# Reading an antibody interface on a bacterial nucleotidyltransferase domain

One arginine stands out on this target. It lies in a loop, and in the starting design both antibody chains reach it with an acidic side chain. The target is a polymerase beta nucleotidyltransferase domain-containing protein from Bacteria, and the binder is an antibody Fv with a heavy chain (HC) and a light chain (LC). All structures and binding outcomes here are computed from models, and none has been tested in the laboratory.

Target sequence: MNALIKEKVGLFLERLSDNGITPEKAYIFGSYAKGIENRLSDIDIAIISSGLSNDRFKERIRLMKIAYSVDSRIEPVPFNSATFVEEDPLVWEILTTGMLL

Starting design: VH: QVQLQQSGAELVRPGTSVKVSCKASGYTFTHHAIEWIKQRPGQGLEWIGVIDPWFDEINYNEKFRVKATLTADKSSSTAYMQLSSLTSDDSAVYFCARTPLNYWGQGTLVTVSA VL: DIVMTQAAPSVPVTPGESVSISCRSSKSLLKSSGSSSLFWFLQRPGQSPQVLIYRASIRLSGVPDRFSGSGSGTAFTLRISRVEAEDVGVYYCMQSFSDPLTFGSGTRLEIK

Here is the predicted structure of the unmutated complex.
């Protein structure tokens, strides 16, 4: 993962904290974790926090508004800590192919 | 405050070249790419291409690959677009915009007149 | 190149009414993430375009909630409820799924 993308991801995580969303864990996944990205590829980031509600749609909208101020390619996927379990196929993908931040 | 300040209007003759500038301020110039967009009345918006000053990479819309040349000067935080072999079809307003098109310059009117 | 089609070149509207503006793409804009790579812009007279909506449905900060985007894949709609005088301008859709980025031909909103 190149230095500019790392810096943008770091800035995004800082802004989440500034907005009261403290990530307990975060993973980059998808094309950027696999090294097959292009300039239009989403930067997929799982955000795990006990402060995120189980309403993933509402939380995703909140996170995406913050992400847009950093880079509109950032695609945040929120998880309440209790729902980040291997039985979820997306979580299994994140854990097996993603990069812990 | 992110700002993209473009050079002023140009009145030029067919067959000549023109160079439009886009000076960026309020952010680290190399951290975001600059896109160029053409607007003619009745033709809407056309994407010309993008220059990424971090990677020194340029990607053109093939329609404009011969017409337009994109460059950037990191020391002055300025992107440039040169249009060559001008014809009346090149008369338009040209915008620069920072990826992902959330900050736009004010536009530069280029008029090609015999 | 992905062709973006806005079938209506203009829509007249009475202030306070709602309107919808349609946009279709020649190819699916749906990414594996489940979002569609679709922007909506407004260009007010004499101004540069401004982003209203990205990823088909996400309103930018400062955009009134009477603007909403919907659709996925190849068909998209911008809805403007309770139209106001400041909404006058040309609305463009744009795809960011693949280069070259391409815009619809625009739909002019006119107050009657």
């Amino acid at each position: 993962m190149n230095a500019l993308i790392k810096e943008k991801v770091g800035l995004f995580l800082e802004r989440l904290s500034d907005n009261g969303i403290t990530p307990e864990k975060a993973y980059i996944f998808g094309s950027y974790a696999k090294g097959i990205e292009n300039r239009l590829s989403d930067i997929d980031i799982a955000i795990i926090s006990s402060g995120l509600s189980n309403d993933r749609f509402k939380e995703r909208i909140r996170l995406m508004k913050i992400a847009y101020s950093v880079d509109s390619r950032i695609e945040p996927v929120p998880f309440n800590s209790a729902t980040f379990v291997e039985e979820d196929p997306l979580v299994w993908e994140i854990l097996t192919t993603g990069m812990l931040l | 405050q992110v700002q993209l300040q473009q050079s002023g209007a140009e009145l030029v003759r067919p067959g000549t070249s023109v160079k439009v500038s886009c000076k960026a301020s309020g952010y680290t110039f190399t951290h975001h790419a600059i896109e160029w967009i053409k607007q003619r009345p009745g033709q809407g918006l056309e994407w010309i291409g993008v220059i990424d000053p971090w990677f020194d990479e340029i990607n053109y819309n093939e329609k404009f690959r011969v017409k337009a040349t994109l460059t950037a000067d990191k020391s002055s935080s300025t992107a440039y677009m040169q249009l060559s072999s001008l014809t009346s079809d090149d008369s338009a307003v040209y915008f620069c915009a920072r990826t992902p098109l959330n900050y736009w310059g004010q536009g530069t009117l280029v008029t090609v007149s015999a | 190149d992905i062709v973006m089609t806005q079938a209506a070149p203009s829509v007249p509207v009475t202030p306070g009414e709602s309107v919808s503006i349609s946009c279709r793409s020649s190819k699916s804009l749906l990414k594996s993430s489940g979002s569609s790579s679709l922007f909506w812009f407004l260009q007010r007279p004499g101004q540069s375009p401004q982003v209203l909506i990205y990823r088909a449905s996400i309103r930018l900060s400062g955009v009134p909630d009477r603007f909403s985007g919907s659709g996925s894949g190849t068909a998209f709609t911008l809805r403007i409820s309770r139209v106001e005088a400041e909404d006058v301008g040309v609305y463009y859709c744009m795809q960011s799924f693949s280069d070259p980025l391409t815009f619809g031909s625009g739909t002019r909103l006119e107050i009657k």

Numbering runs sequentially along each chain. The arginine is target Arg39, which forms salt bridges with HC Glu35 and LC Asp99. Close by is an acidic patch, target Asp42, Asp44 and Glu75, where LC Lys31 and LC Arg55 bring positive charge. Around these lie greasier spots: target Leu4 meets HC His31 and HC Trp54, while target Met64 and Tyr68 meet the LC.

Each mutant below is built on the running best and compared with it. Try to guess each outcome before reading the result.

## 1. LC position 33

What happens with tyrosine in place of LC Ser33, in CDR-L1? The serine hydrogen-bonds to target Asp42 and packs on target Glu75.

Result: Predicted binding is improved, and this mutant becomes the running best. Tyr33 packs on target Phe29, Gly30, Asp44, Leu90 and Glu93, and hydrogen-bonds to Glu93. LC Ser35 gains a hydrogen bond to target Arg60, though LC Lys31 loses its salt bridge with Asp42. Probably the large aromatic side chain covers surface that serine cannot.

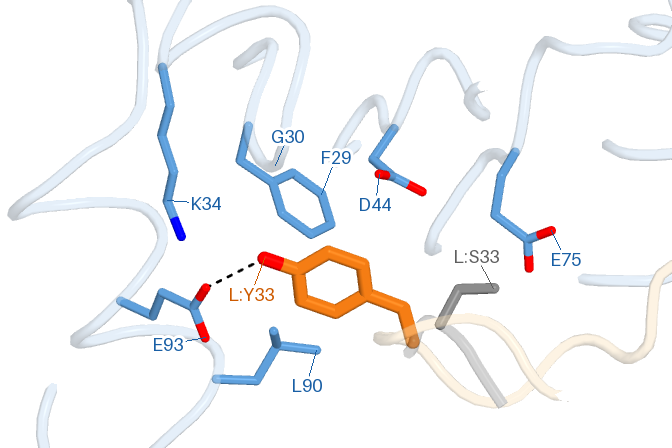
Tyrosine (orange) in place of LC Ser33 (gray), with target residues including Phe29, Asp44, Leu90 and Glu93 in blue. These views use one predicted model apiece and draw its polar contacts as dashes; the text follows the consensus of the predictions, so the two can differ.

## 2. LC position 55

Can isoleucine stand in place of LC Arg55, in CDR-L2? The arginine forms salt bridges with target Asp42 and Glu75, packs on Met64 and Glu75, and hydrogen-bonds to the backbone of Ser72 and Arg73.

Result: The mutant ranks far lower in the prediction, so the running best stays. Ile55 keeps only the packing on Met64, and HC His31 also loses contacts with target Leu4 and Glu7. A likely reason is that an uncharged side chain cannot pair with the acids.

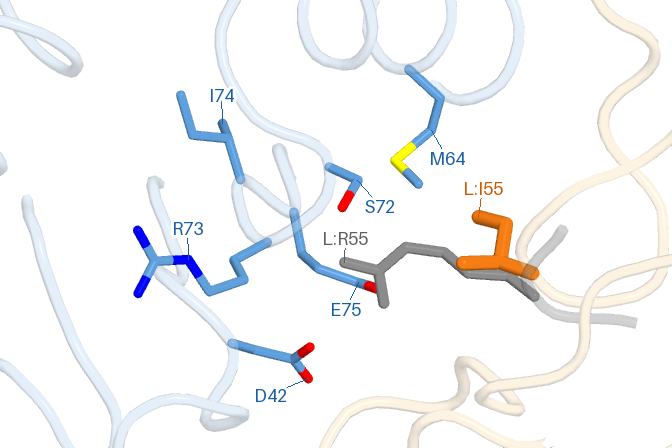
Isoleucine in place of LC Arg55, with target Asp42, Met64, Ser72 and Glu75 among the residues drawn.

## 3. LC positions 98 and 101

Two CDR-L3 mutations come together: alanine in place of LC Ser98 and serine in place of LC Leu101. Ser98 only grazes target Leu40, whereas Leu101 packs on it. Does the loop need them?

Result: The pair is predicted to be strongly deleterious, and the running best is kept. The model places neither new side chain with confidence. Loss of leucine's greasy contact with Leu40 may contribute, but the two mutations are not separated.

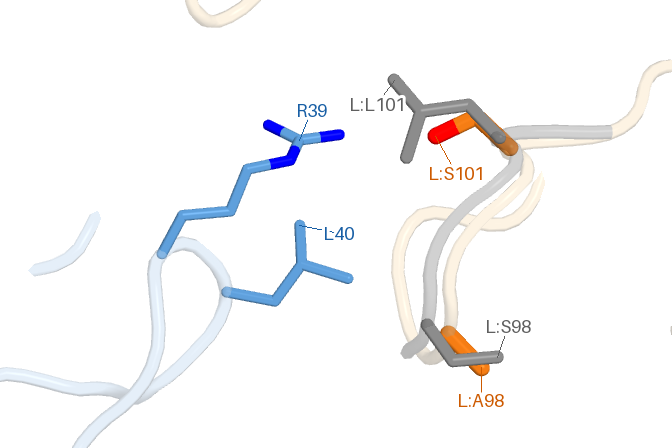
Serine in place of LC Leu101 and alanine in place of LC Ser98, near target Arg39 and Leu40.

## 4. HC position 31

How does asparagine fare in place of HC His31, in CDR-H1? The histidine packs on target Leu4 and Glu7, hydrogen-bonds to Glu7, and uses its own backbone to hydrogen-bond to Lys8.

Result: It comes out behind in the prediction and is not carried forward. Asn31 keeps Leu4 and the backbone bond to Lys8 but loses Glu7. The shorter side chain probably gives up that acidic partner.

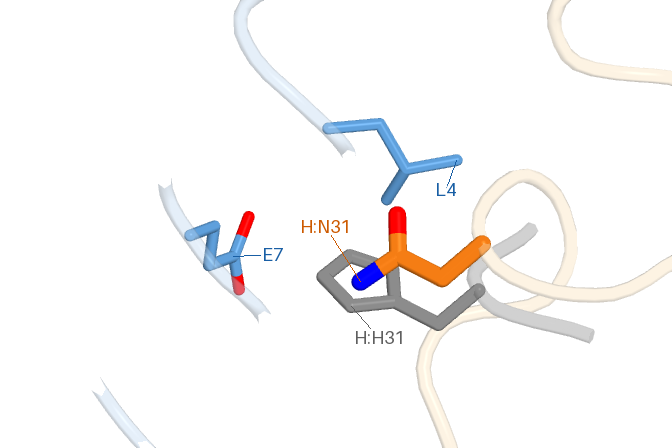
Asparagine in place of HC His31, beside target Leu4 and Glu7.

## 5. LC position 55 again

Would valine work in place of LC Arg55, the residue that pairs with target Asp42 and Glu75 and also reaches Met64 and the backbone of Ser72 and Arg73?

Result: Predicted binding is greatly reduced; the running best remains. Val55 touches only Met64. LC Lys31 picks up salt bridges with Asp42 and Glu75, yet this does not make up for the change. As with isoleucine, the missing charge is the likeliest cause.

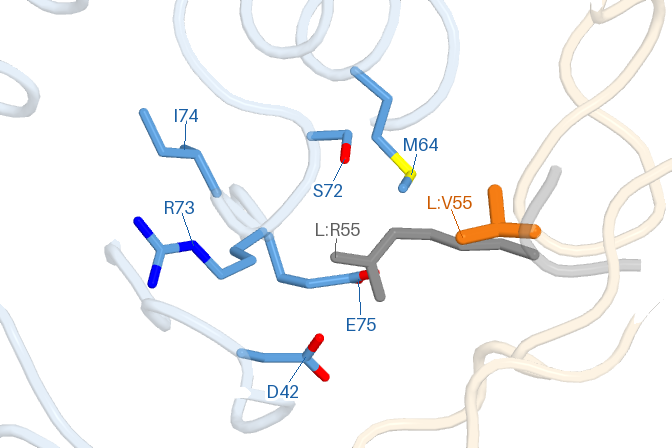
Valine in place of LC Arg55, with target Asp42, Met64, Arg73 and Glu75 among the residues drawn.

## 6. HC position 99

What does phenylalanine do in place of HC Thr99, in CDR-H3? The threonine has no steady contact with the target.

Result: The mutant ranks higher in the prediction and becomes the running best. Phe99 packs on target Arg39, Leu40 and Arg73, while its neighbor HC Pro100 loses its packing on Ser72. The broad aromatic ring probably fills space that threonine leaves unused.

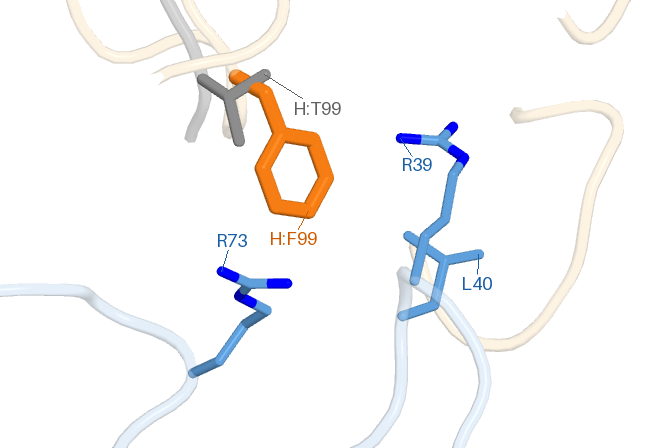
Phenylalanine in place of HC Thr99, near target Arg39, Leu40 and Arg73.

## 7. LC position 98

Does a negative charge matter here, with aspartate in place of LC Ser98? The serine lightly brushes target Leu40.

Result: Predicted binding is essentially unchanged, so the running best stays. Asp98 also just brushes Leu40, and HC Phe99 loses its packing on Arg39. The side chain's slight contact, before and after, may explain the neutral outcome.

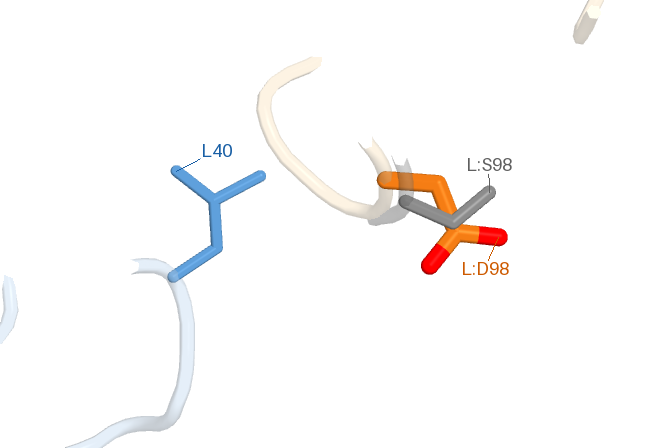
Aspartate in place of LC Ser98, near target Leu40.

## 8. LC positions 54, 55 and 97

Three isoleucines arrive together, in place of LC Tyr54, LC Arg55 and LC Phe97. Tyr54, a framework residue, hydrogen-bonds to the backbone of target Met64 and packs on Tyr68 and Ser72. Arg55 holds the acids, and Phe97 grazes Leu40. Can greasy side chains replace them?

Result: The combination is predicted to impair binding, and it is dropped. All three isoleucines make only faint contacts. LC Lys31 gains salt bridges with Asp42 and Glu75, without rescuing the mutant. Lost charge and polarity probably matter, but the shares are unknown, and the contacts do not show why the drop is milder than with isoleucine at position 55 alone.

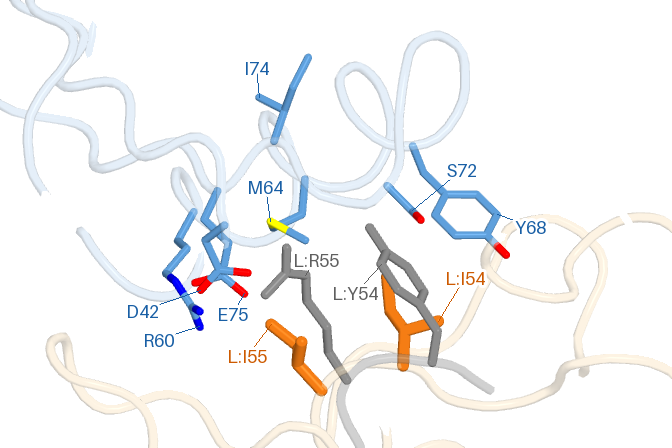
Isoleucine in place of LC Arg55 and LC Tyr54, with target Asp42, Met64, Tyr68 and Glu75 among the residues drawn.

## 9. LC position 33 again

What if serine returns in place of LC Tyr33, which now packs on target Phe29, Gly30, Asp44, Leu90 and Glu93 and hydrogen-bonds to Glu93?

Result: The mutant ranks lower in the prediction, and tyrosine stays in the running best. Ser33 recovers its hydrogen bond to Asp42 and packing on Glu75, and LC Lys31 regains its salt bridge with Asp42. These polar contacts apparently do not replace the tyrosine's wider coverage.

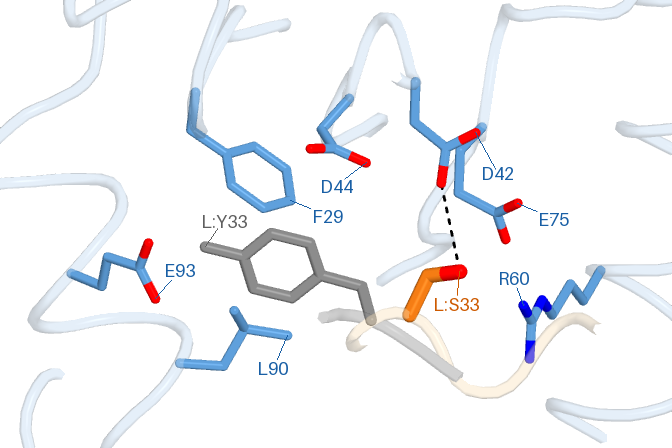
Serine in place of LC Tyr33, with target Phe29, Asp42, Glu75 and Leu90 among the residues drawn.

## 10. HC position 55

Is the ring needed, or will aspartate do in place of HC Phe55, in CDR-H2? The phenylalanine packs on target Asn2.

Result: The mutation is predicted to be neutral and is not carried forward. Asp55 has no steady target contact, which suggests that packing on Asn2 contributes little.

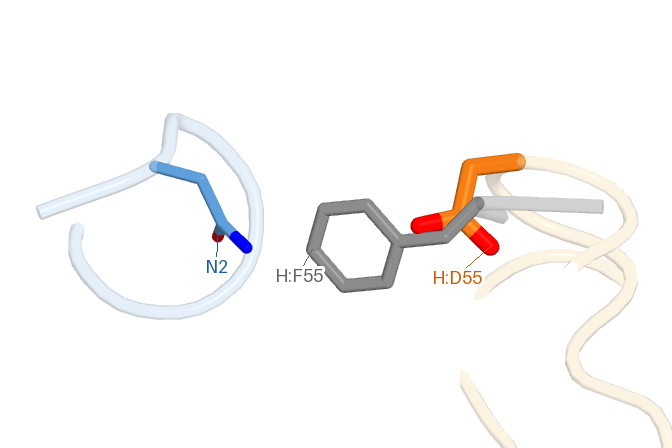
Aspartate in place of HC Phe55, near target Asn2.

## 11. LC position 33 once more

How does threonine compare in place of LC Tyr33, with its packing from target Phe29 to Glu93?

Result: Predicted binding is greatly reduced; the running best holds. Thr33 hydrogen-bonds to Asp42 and Glu75 and packs on Glu75, but it leaves Phe29 and Leu90. LC Ser35 also loses its hydrogen bond to Arg60. Again, a small polar side chain seems unable to cover what the aromatic one does.

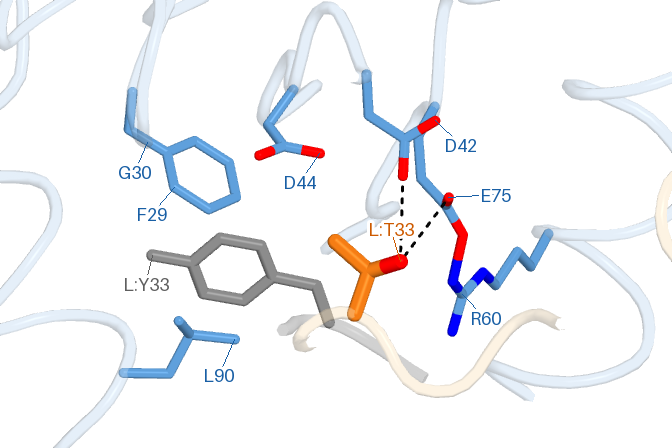
Threonine in place of LC Tyr33, with target Phe29, Asp42, Asp44 and Glu75 among the residues drawn.

## 12. HC positions 32 and 102

Two mutations are paired: tyrosine in place of HC His32, in CDR-H1, and glycine in place of HC Asn102, in CDR-H3. His32 barely meets target Lys8 and Val70; Asn102 packs on Tyr68. What is the net effect?

Result: The pair comes out ahead in the prediction and becomes the running best. Tyr32 packs on Lys8 and hydrogen-bonds to the backbone of Val70, while Gly102 only skims Tyr68. HC Pro100 packs on Ser72 again, though LC Arg59 now sits near the like-charged Lys65. Tyrosine's new contacts may drive the gain, but the pair is not separated.

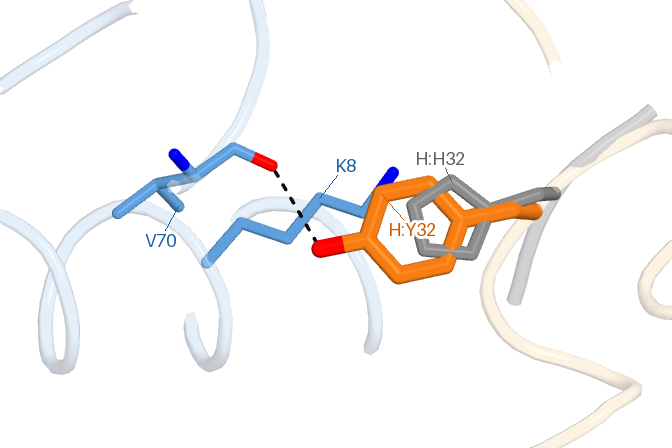
Tyrosine in place of HC His32, beside target Lys8 and Val70.

## 13. HC positions 55 and 100, LC position 97

Now tyrosine stands in place of HC Phe55, isoleucine in place of HC Pro100, and asparagine in place of LC Phe97. Phe55 hardly touches target Asn2, Pro100 packs on Ser72, and Phe97 grazes Leu40. Does the trio help?

Result: It is predicted to be beneficial, and all three mutations enter the running best. Tyr55 hydrogen-bonds to Asn2, Ile100 lightly touches Leu40, Ser72 and Arg73, and Asn97 still grazes Leu40. These modest contact changes do not clearly explain the gain or assign it to one mutation.

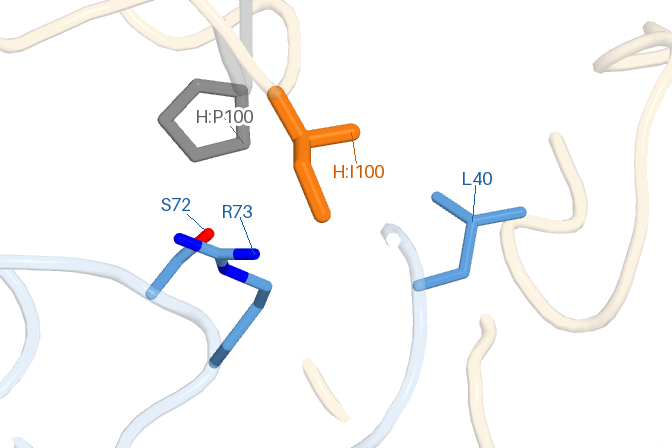
Isoleucine in place of HC Pro100, near target Leu40, Ser72 and Arg73.

## 14. HC position 55 again

Does arginine improve on HC Tyr55, whose side chain hydrogen-bonds to target Asn2?

Result: Predicted binding is about the same, so tyrosine stays. Arg55 barely reaches Asn2. The hydrogen bond therefore seems to add little by itself.

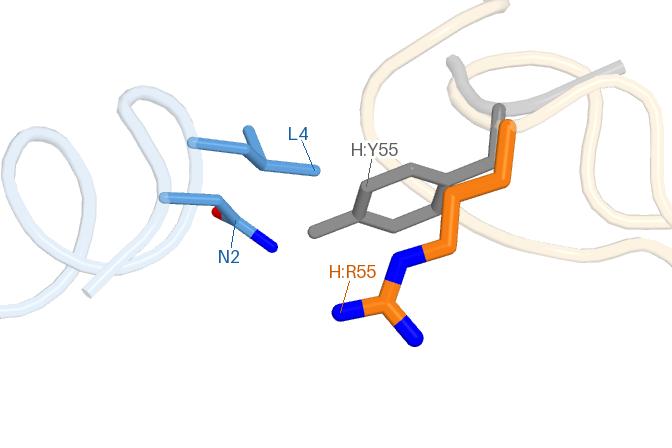
Arginine in place of HC Tyr55, near target Asn2 and Leu4.

## 15. HC position 99, LC positions 31 and 96

Three mutations combine: proline in place of HC Phe99, leucine in place of LC Lys31, and tyrosine in place of LC Ser96. Phe99 packs on target Arg39, Leu40 and Arg73. Lys31 hydrogen-bonds to the backbone of Leu40 and packs on Asp42, while Ser96 grazes Leu40. What follows?

Result: The mutant ranks lower in the prediction and is set aside. Pro99 has no steady contact, Leu31 barely touches Asp42, and Tyr96 adds no more than serine did. Losing the aromatic ring and the positive charge may both hurt, but they are not tested apart.

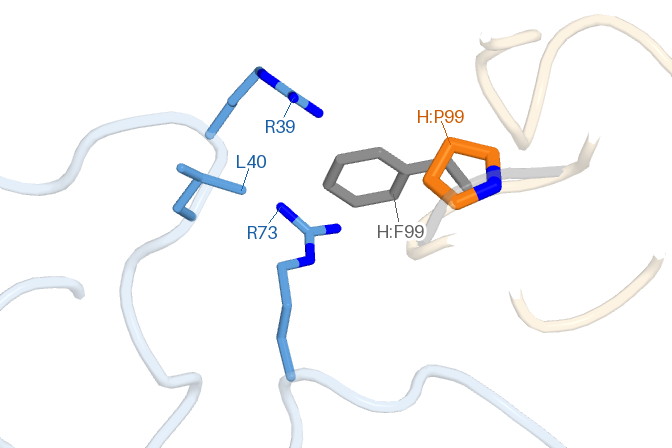
Proline in place of HC Phe99, near target Arg39, Leu40 and Arg73.

## 16. HC position 54, LC positions 35 and 96

Here methionine takes the place of HC Trp54, tyrosine that of LC Ser35, and phenylalanine that of LC Ser96. Trp54 packs on target Leu4, Ser35 hydrogen-bonds to Glu75, and Ser96 grazes Leu40. Are larger LC side chains worth a smaller HC one?

Result: The combination is predicted to be strongly deleterious, and the running best stays. Met54 hardly meets Leu4, Tyr35 packs on Arg60 and Met64 instead of bonding to Glu75, and Phe96 still only grazes Leu40. Hydrogen bonds from HC His31 to Glu7 and HC Tyr55 to Asn2 also vanish. Less aromatic surface at Leu4 may contribute, but no single cause is isolated.

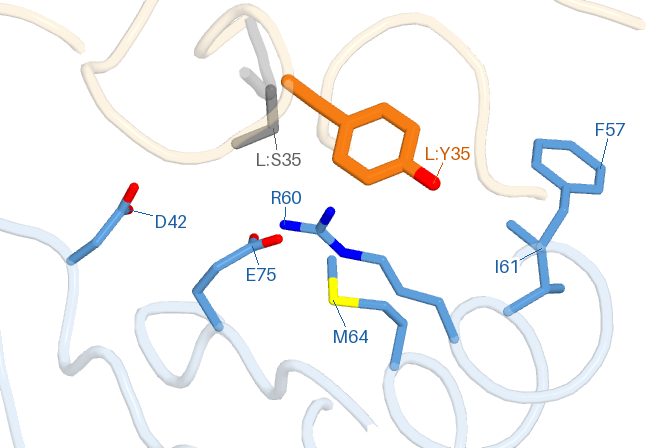
Tyrosine in place of LC Ser35, with target Arg60, Met64 and Glu75 among the residues drawn.

## 17. HC position 32, LC positions 33 and 54

Tryptophan replaces HC Tyr32, aspartate replaces LC Tyr33, and alanine replaces LC Tyr54. The first tyrosine packs on target Lys8 and bonds to the backbone of Val70, the second covers Phe29 to Glu93, and the third packs on Tyr68 and Ser72 and bonds to the backbone of Met64. Can all three go?

Result: Predicted binding is greatly reduced, and nothing is carried forward. Trp32 keeps the earlier contacts and adds packing on Val70. Ala54 keeps only Tyr68, and Asp33 sits close to Asp42, Asp44 and Glu75. Repulsion between like charges is a plausible cause, though the mutations are not separated.

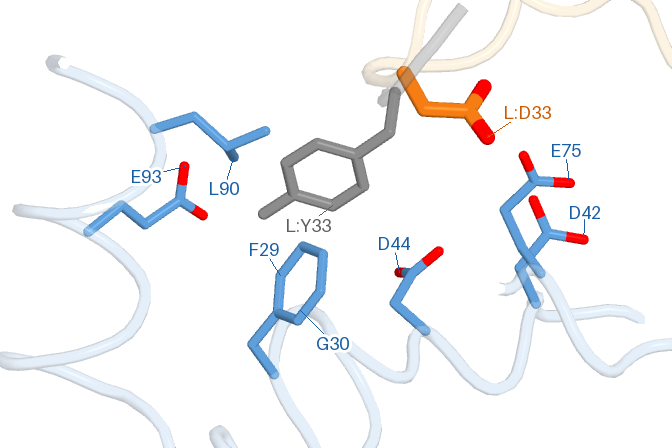
Aspartate in place of LC Tyr33, with target Asp42, Asp44, Glu75 and Leu90 among the residues drawn.

## 18. LC positions 55 and 60

Two tyrosines enter CDR-L2, in place of LC Arg55 and LC Leu60. Arg55 pairs with target Asp42 and Glu75, and Leu60 packs on Tyr68. Can aromatic side chains serve instead?

Result: The pair ranks far lower in the prediction, and the running best is unchanged. Tyr55 packs on Met64 and hydrogen-bonds to the backbone of Ser72 but forms no salt bridge; Tyr60 still packs on Tyr68. Loss of the arginine's charge is the likelier reason, but the pair leaves some doubt.

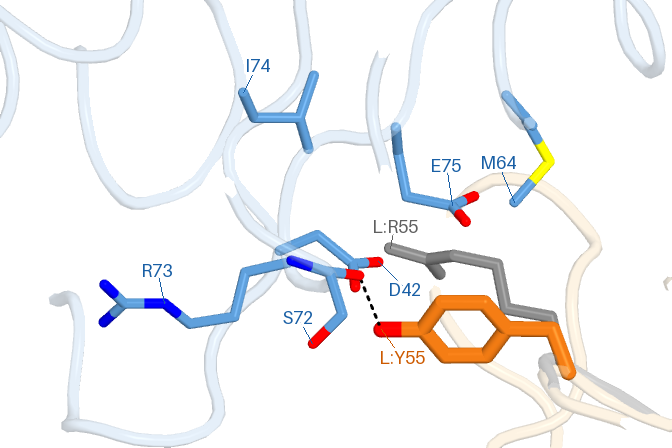
Tyrosine in place of LC Arg55, with target Asp42, Met64, Ser72 and Glu75 among the residues drawn.

## The overall best

The overall best is mutant 13, predicted to rank far above the starting design. It carries tyrosine at LC 33 and asparagine at LC 97, with tyrosine at HC 32 and HC 55, phenylalanine at HC 99, isoleucine at HC 100 and glycine at HC 102.

Final design: VH: QVQLQQSGAELVRPGTSVKVSCKASGYTFTHYAIEWIKQRPGQGLEWIGVIDPWYDEINYNEKFRVKATLTADKSSSTAYMQLSSLTSDDSAVYFCARFILGYWGQGTLVTVSA VL: DIVMTQAAPSVPVTPGESVSISCRSSKSLLKSYGSSSLFWFLQRPGQSPQVLIYRASIRLSGVPDRFSGSGSGTAFTLRISRVEAEDVGVYYCMQSNSDPLTFGSGTRLEIK

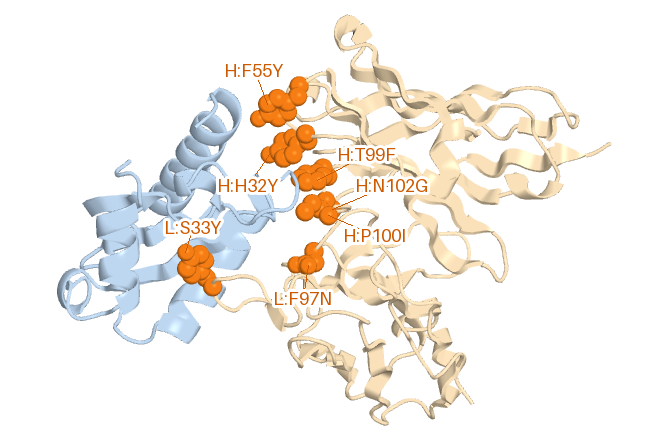
The whole final complex, with the target pale blue, the binder pale orange, and the side chains that differ from the start as orange spheres.

## What this target wants from a binder

The predictions favor a positive charge facing target Asp42 and Glu75. LC Arg55 is the clearest case: isoleucine and valine each cost a great deal there, and tyrosine does no better within a pair. Beside it, LC 33 favors a large aromatic side chain that can cover Phe29 and Leu90. Serine and threonine both fall behind tyrosine, and aspartate, which adds negative charge next to the target's acids, appears only in a mutant that fares badly.

Around Arg39 and Leu40, the predictions favor an aromatic side chain at HC 99. HC Glu35 and LC Asp99 keep their salt bridges with Arg39 in the final model, but neither was varied, so their importance is inferred from contacts alone. LC Leu101 probably deserves to stay greasy, though it was changed only alongside a neighbor.

At the HC edge, histidine at HC 31 is favored over asparagine, consistent with its contact with Glu7. Tyrosine at HC 32 and tryptophan at HC 54 look useful, but the evidence comes from combined mutations. The same caution applies to keeping LC Tyr54, LC Lys31 and LC Ser35.

Other positions seem forgiving. HC 55 accepts aspartate for phenylalanine, or arginine for tyrosine, with little predicted change, and LC 98 accepts aspartate. What the predictions advise against is trading the arginine at LC 55 for a neutral side chain, or the tyrosine at LC 33 for a small one.